Designing a nanobody against a winged helix DNA-binding domain-containing protein

Target, a winged helix DNA-binding domain-containing protein (possibly one domain of it): MPDPGLDPVIHTEARLRVVSALSALGRGDRISFPRLQQLLDMTAGNLSTHLRRLEEADYVTITKTHEGRTPATYVELSDTGRAALDRYTRALRALLGGQL

Starting nanobody, numbered sequentially along the chain: QVQLQESGGGLVQAGGSLRLSCAASGSISSILEVGWYRQAPGKQRELLASIIVSGAKRYADSVKDRFTISRDNAKNTVYLQINSLKPEDTAVYYCNSLTFLPGNSFALYWGQGTQVTVSS

A model of the two together, with the target as the first chain:
Amino acid sequence: MPDPGLDPVIHTEARLRVVSALSALGRGDRISFPRLQQLLDMTAGNLSTHLRRLEEADYVTITKTHEGRTPATYVELSDTGRAALDRYTRALRALLGGQL
Amino acid sequence: QVQLQESGGGLVQAGGSLRLSCAASGSISSILEVGWYRQAPGKQRELLASIIVSGAKRYADSVKDRFTISRDNAKNTVYLQINSLKPEDTAVYYCNSLTFLPGNSFALYWGQGTQVTVSS
Repeated sequence: MPDPGLDPVIHTEARLRVVSALSALGRGDRISFPRLQQLLDMTAGNLSTHLRRLEEADYVTITKTHEGRTPATYVELSDTGRAALDRYTRALRALLGGQL
Repeated sequence: QVQLQESGGGLVQAGGSLRLSCAASGSISSILEVGWYRQAPGKQRELLASIIVSGAKRYADSVKDRFTISRDNAKNTVYLQINSLKPEDTAVYYCNSLTFLPGNSFALYWGQGTQVTVSS
């Protein structure tokens, strides 16, 4: 049986909230940085820091573009990130085993 | 906190079908996974199917050909379609949510259960 260890990149409140919100989108869907910030009620600096950690792990894809002359940043959960969240969730359920 | 309410159980003839519903309310944005379980008298509660926030679905081998889990996000409801029912499927069926909480904490919330009785 695989070891159900908890992924430390995901196992923080802030990053779990980020990946969970992105996962609720459809596969291939993305969200703008300001919309994600509003959804999670995070400061831009806090969200940016956590997205950097997630990007370093290949769990999110960040796309920087321009809509006309206006910079725009979009975020989506990568396939790697989606698989990691699924593993994290299975590990959590195994640890909690119907306790509570 | 999350509250779960099952419905859709009842008495059905062998070979029949039922659609069970698990309606969620409260802090639903914190739900990571909803699972369907059952418990027959004198037996351990067993996991039948689950659906993760990503949409990924898992099934116990014993039911994968007969049961289907699905979700309607607009109604905050997870369904379990149970087909080709047999007397050994008689049990109380529960839904359960795996939910994250502040402070890197987690909880399992259970519904009250819905009785399914399959007669021969």

All structures and changes in binding here come from computation, not experiment.

Q: What does serine in place of Val53, in the binder's CDR2, do?

A: The design ranks lower. Val53 grazes the target's Ser20, Ser23 and Leu85, and with serine the binder cannot be placed reliably. Even this light nonpolar contact may matter.

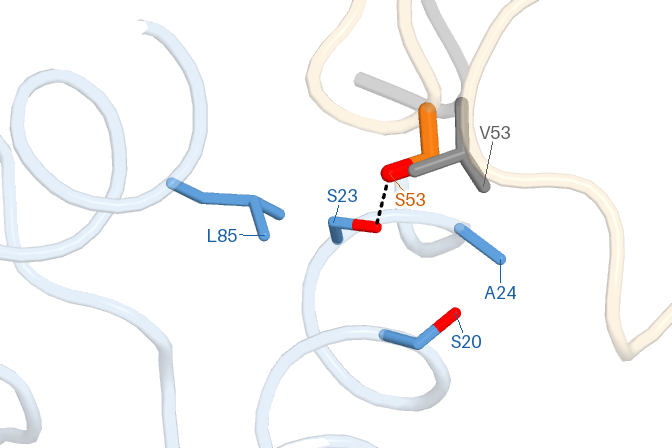
Serine in place of Val53 near the target's Ser20, Ser23 and Leu85, with the old side chain gray, the new orange and target residues blue. Only one of the repeated predictions is pictured each time, with dashes for its possible hydrogen bonds; a bond that most other predictions lack is treated as absent in the text.

Q: How does tyrosine in place of Leu32, in CDR1, fare?

A: The modelled interface deteriorates sharply. Leu32 rests against the target's Leu16, whereas tyrosine leaves the complex uncertain. Its ring may be too bulky here.

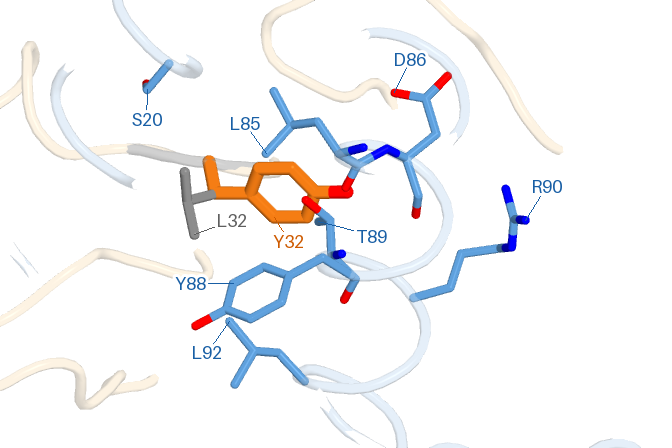
Tyrosine in place of Leu32, overlaid on the earlier pose near the target's Ser20, Thr89 and Leu92.

Q: What about asparagine in place of the binder's Val53?

A: This is predicted to weaken binding, and no dependable pose emerges. Two polar substitutes now suggest that the spot beside the target's Leu85 prefers a nonpolar group.

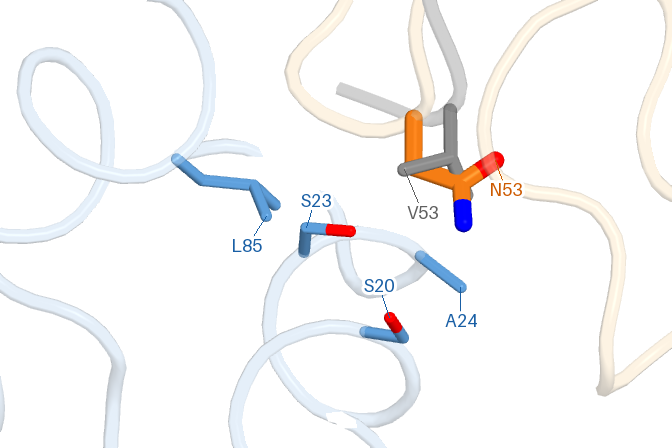
Asparagine in place of Val53, near the target's Ser23, Ala24 and Leu85.

Q: What follows from tryptophan in place of Asn96, in CDR3?

A: The modelled interface improves, making this the working design. Asn96 hydrogen-bonds to the target's Arg93; tryptophan instead lies against Arg93 and reaches the target's Leu100. The broad ring apparently outweighs two costs: the binder's Tyr37 also loses its hydrogen bond to Arg93, and the binder's Arg58 now sits near that like charge.

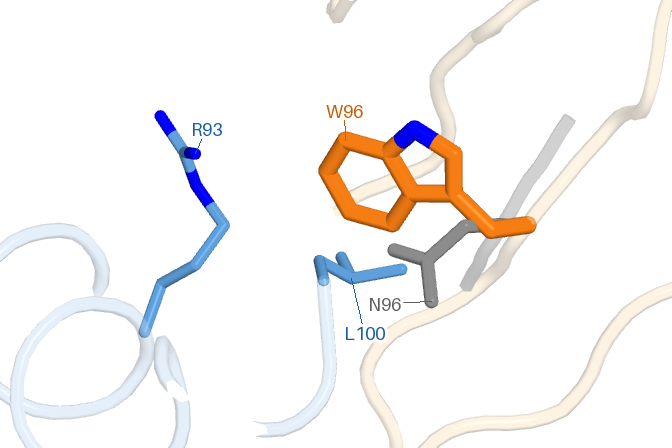
Tryptophan in place of Asn96, with the target's Arg93 and Leu100.

Q: With Trp96 kept, what comes of threonine in place of Glu33 and aspartate in place of Arg58?

A: The design ranks far lower, and its placement is unclear. Glu33, in CDR1, had contacted the target's Thr89 and formed a salt bridge with Arg93, while Arg58, in CDR2, lay against the target's Arg90 despite their matching charges. Losing the bridge is a plausible cause, but the edits are not separated.

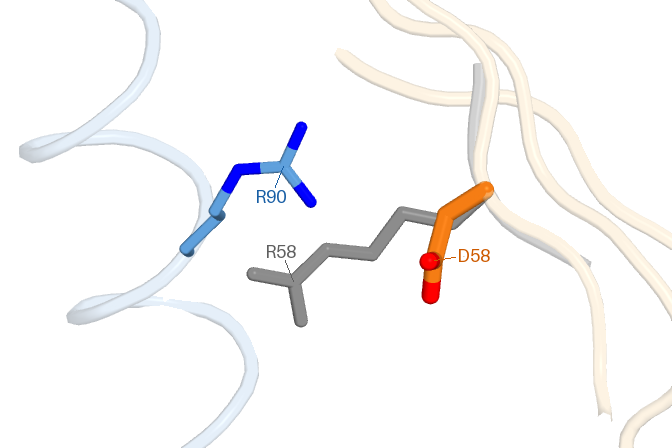
Aspartate in place of Arg58, overlaid on the earlier pose beside the target's Arg90.

Q: How does the binder take histidine in place of Arg58 with glycine in place of Leu98?

A: Predicted binding weakens greatly, with no trustworthy pose. Leu98, in CDR3, covers the target's Leu92 and Arg93, and glycine has no side chain to do so. Histidine beside the target's Arg90 may also contribute.

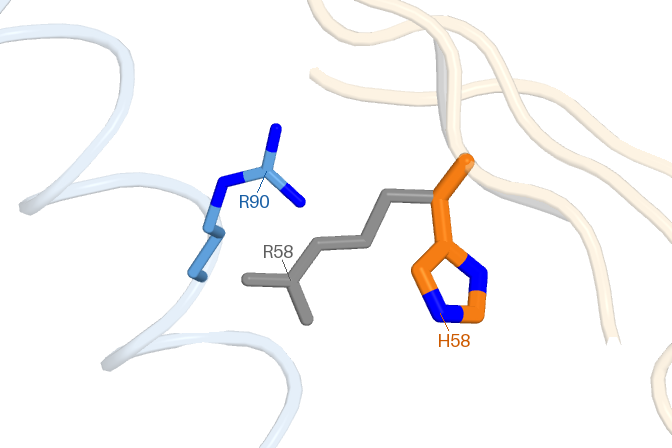
Histidine in place of Arg58, overlaid on the earlier pose beside the target's Arg90.

Q: What is the effect of glutamate in place of Leu108, in CDR3?

A: The modelled interface deteriorates badly. Leucine nestles against the target's Leu96, Gln99 and Leu100, and glutamate yields no settled complex. A charge is probably costly on this largely nonpolar patch.

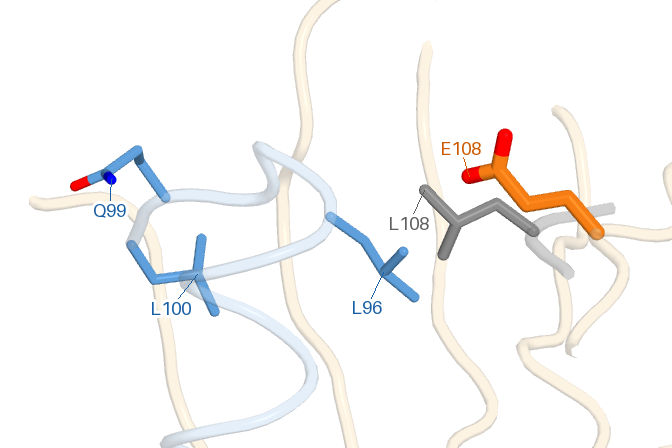
Glutamate in place of Leu108, near the target's Leu96, Gln99 and Leu100.

Q: What does arginine in place of Gly103, also in CDR3, do?

A: The design ranks about level and is not kept. Glycine's backbone hydrogen bond to the target's Glu13 gives way to a glancing contact with no salt bridge, while the binder's Asn104 gains contact with the target's His11. These changes may cancel.

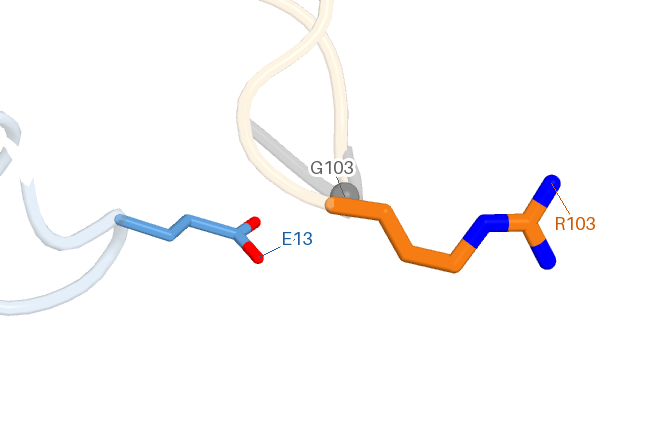
Arginine in place of Gly103, with the target's Glu13.

Q: How do glycine in place of Ser29 and leucine in place of Asn104 fare together?

A: The pair ranks higher and joins the working design. In CDR3, Leu104 trades asparagine's hydrogen bond to the backbone of the target's Glu13 for packing against His11 and Thr12. In CDR1, Gly29 brushes the target's Ser20, where serine had no lasting contact. The binder's Arg58 also no longer sits near Arg93. The added packing may help, but neither edit can be credited alone.

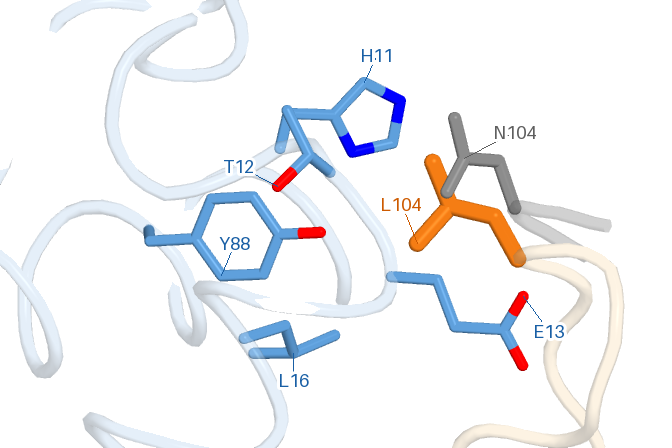
Leucine in place of Asn104, near the target's His11, Thr12 and Glu13.

Q: What happens with glutamate in place of Ile52 and valine in place of Phe100?

A: The design ranks much lower. Glu52, in CDR2, still meets the target's Thr89 and gains a salt bridge to Arg90, but approaches the negative Asp86. In CDR3, Phe100 spans the target's Leu16, Arg17 and Ser20, while valine reaches only Leu16. Repulsion, lost packing or both could be responsible.

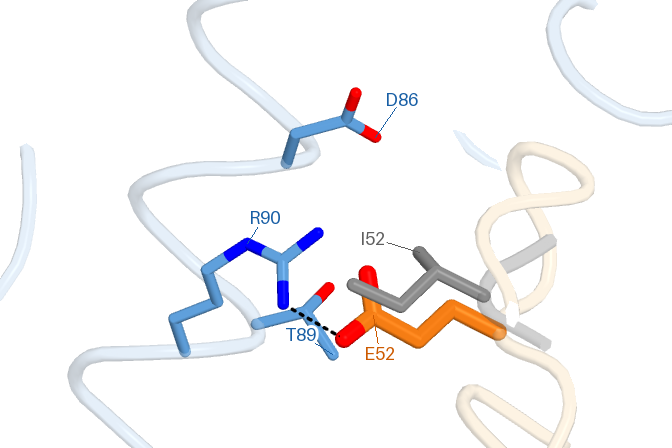
Glutamate in place of Ile52, with the target's Asp86, Thr89 and Arg90.

Q: What about threonine in place of Ile31, in CDR1?

A: The edit is predicted to weaken binding. Isoleucine's faint contact with the target's Ser20 disappears, although the binder's Ile52 gains one with Asp86. Such small shifts do not clearly explain the result.

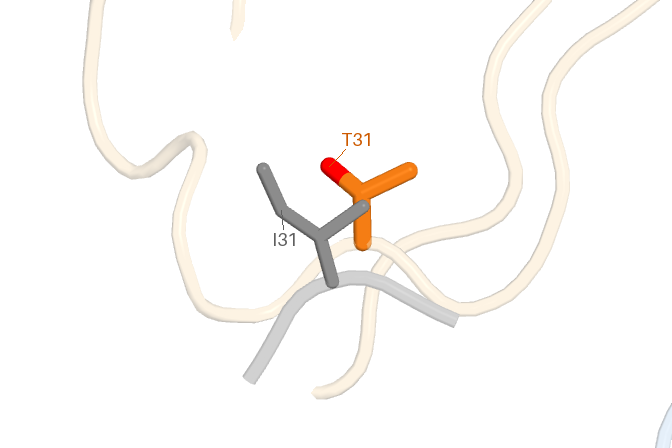
Threonine in place of Ile31, with no target residue close enough to draw.

Q: What does serine in place of the binder's Leu32 do?

A: The modelled interface deteriorates severely, leaving the pose in doubt. In the working design, Leu32 lightly touches the target's Leu16, Ser20, Thr89 and Leu92. Given the tyrosine result, it seems to fill a space that needs a medium-sized nonpolar side chain.

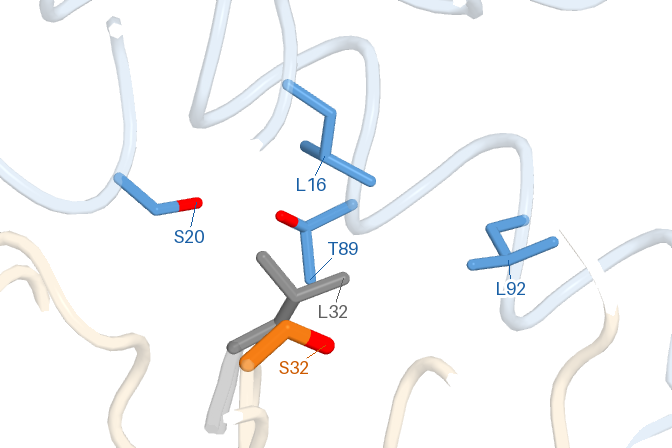
Serine in place of Leu32, near the target's Leu16, Ser20, Thr89 and Leu92.

Q: How does CDR3 respond to asparagine in place of Leu104 and valine in place of Leu108?

A: The design falls far down the ranking and cannot be positioned with confidence. Leu104 had met the target's His11 and Thr12, and Leu108 its Gln99 and Leu100. Since earlier designs held a pose with Asn104, the shorter Val108 is the likelier cause, though it is not tested alone.

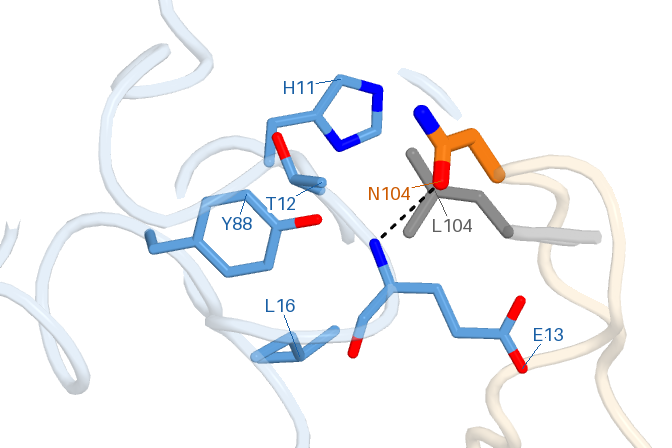
Asparagine in place of Leu104, near the target's His11, Thr12 and Glu13.

Q: What comes of leucine in place of Ala56, in CDR2, with valine in place of Phe100?

A: The design ranks lower. Alanine skims the target's Asp86 and Arg90, and leucine presses on Asp86. Val100 again loses the target's Arg17 and Ser20. Elsewhere, the binder's Phe106 gains the target's Leu96 while Leu108 loses Gln99. Both designs with Val100 rank lower, which suggests the ring matters without proving it.

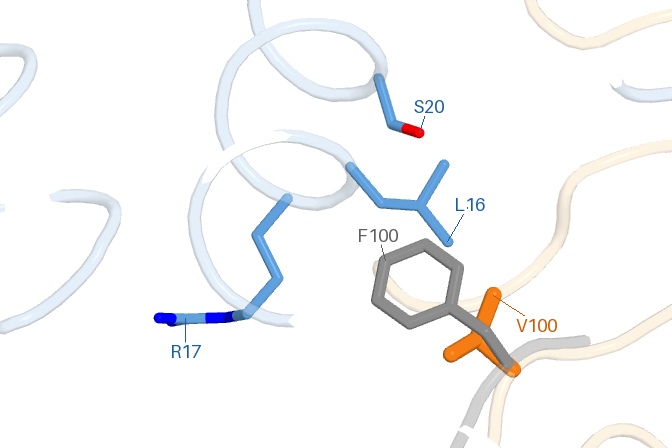
Valine in place of Phe100, with the target's Leu16, Arg17 and Ser20.

Q: What about histidine in place of Phe106 and proline in place of Leu108, both in CDR3?

A: Together they are predicted to weaken binding greatly. Phe106 touches the target's His11, Leu16 and Leu92, but histidine retains only Leu92. Proline keeps the contacts with Gln99 and Leu100, yet may strain the loop. The binder's Arg58 nears the like-charged Arg93 again, and new contacts from its Leu104 and Trp110 evidently do not compensate.

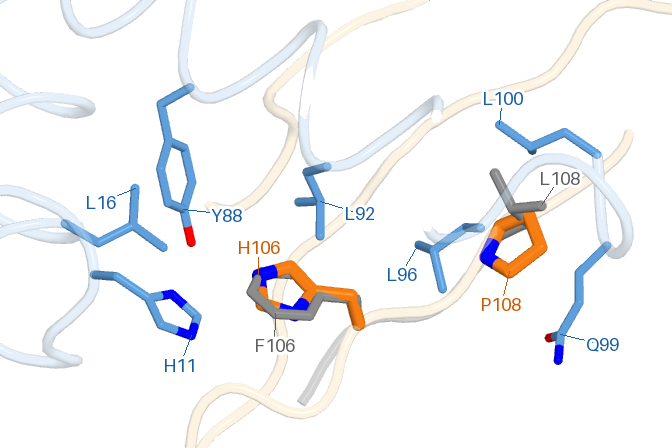
Histidine in place of Phe106 and proline in place of Leu108, near the target's His11, Leu16, Leu92 and Leu100.

Q: What does aspartate in place of the binder's Arg58 do on its own?

A: The modelled interface improves, and this becomes the working design. A positive charge beside the target's Arg90 becomes a negative one that forms salt bridges with both Arg90 and Arg93. The binder's Ile52 also gains the target's Asp86, and Leu108 its Leu96. Complementary charge probably explains the gain, and points to Thr33 as the trouble in the earlier pairing, although the background differs.

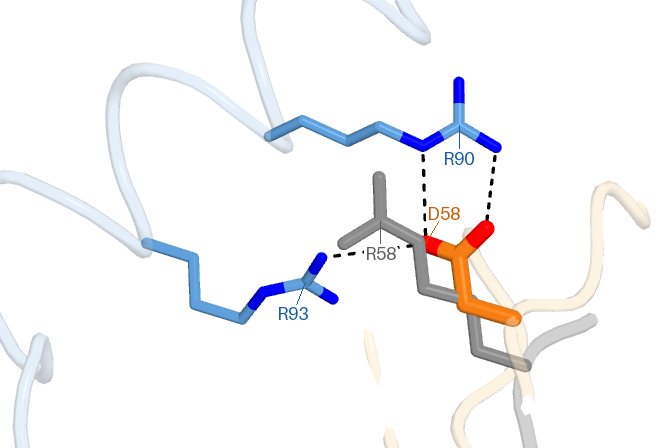
Aspartate in place of Arg58, with the target's Arg90 and Arg93.

Q: How does phenylalanine in place of the binder's Leu32 fare?

A: It ranks far lower. The ring leans on the target's Leu16 and Ser20, and the binder's Phe100 gains Glu13, but Ile52, Val53 and Leu98 lose the target's Asp86, Ala24 and Arg93 respectively. The extra bulk probably pries neighboring contacts apart.

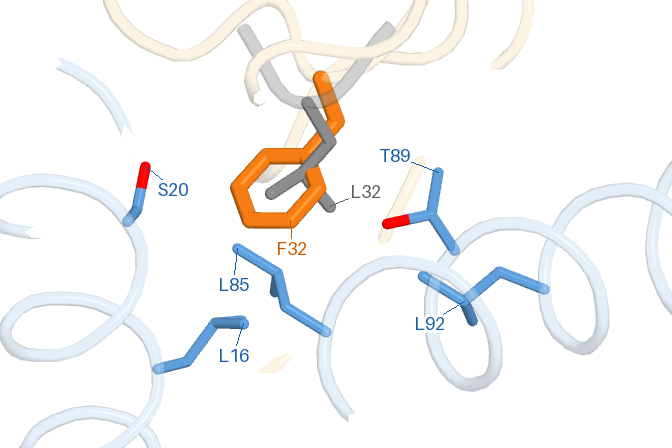
Phenylalanine in place of Leu32, near the target's Leu16, Ser20 and Leu92.

Q: What follows from proline in place of Ala56 and tyrosine in place of Phe106?

A: Predicted binding drops steeply. Pro56 sits against the target's Asp86. Tyr106 hydrogen-bonds to the target's His11 and Tyr88 and keeps Leu92, but loses Leu16 and Leu96. The new bonds may not repay the lost nonpolar contact, or proline may distort CDR2.

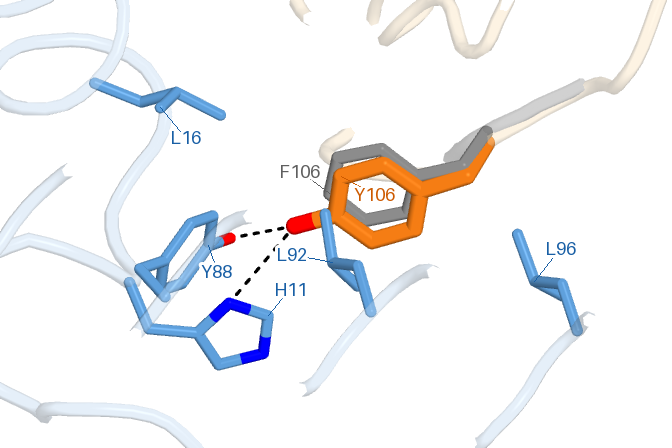
Tyrosine in place of Phe106, near the target's His11, Leu16, Tyr88, Leu92 and Leu96.

The best design carries Gly29, Asp58, Trp96 and Leu104. It ranks far above the start, and its interface is predicted with confidence.

Final nanobody: QVQLQESGGGLVQAGGSLRLSCAASGSIGSILEVGWYRQAPGKQRELLASIIVSGAKDYADSVKDRFTISRDNAKNTVYLQINSLKPEDTAVYYCWSLTFLPGLSFALYWGQGTQVTVSS

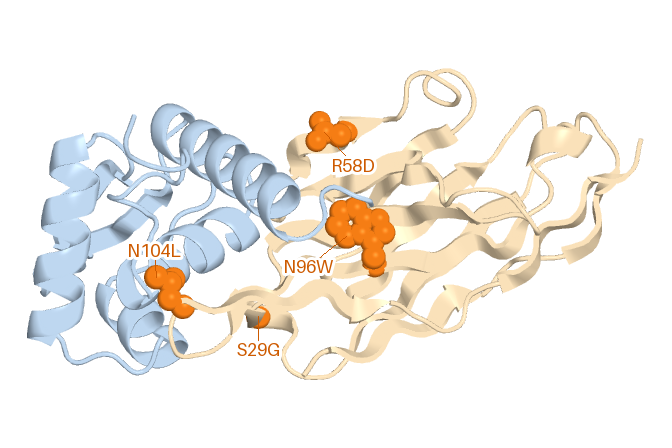
The final complex, with the target pale blue, the binder pale orange and the side chains changed from the start as orange spheres.

The predictions favor a binder that answers the target's Arg90 and Arg93 with acidic side chains at positions 33 and 58 and a tryptophan at 96, which also reaches Leu100. They favor nonpolar cover for the helical surface around the target's Leu16, Leu92 and Leu96, supplied by the binder's Leu98, Phe100, Phe106 and Leu108, with Leu104 against His11 and Thr12. Support for several of these comes only from paired edits. Position 32 does best with leucine, and positions 31 and 53 with their branched nonpolar residues.

The predictions argue against rings or serine at 32, polar groups at 31 and 53, and glutamate at 108. Less certainly, they discourage shrinking or adding polarity to the nonpolar CDR3 residues, and placing an acid at 52 beside the target's Asp86.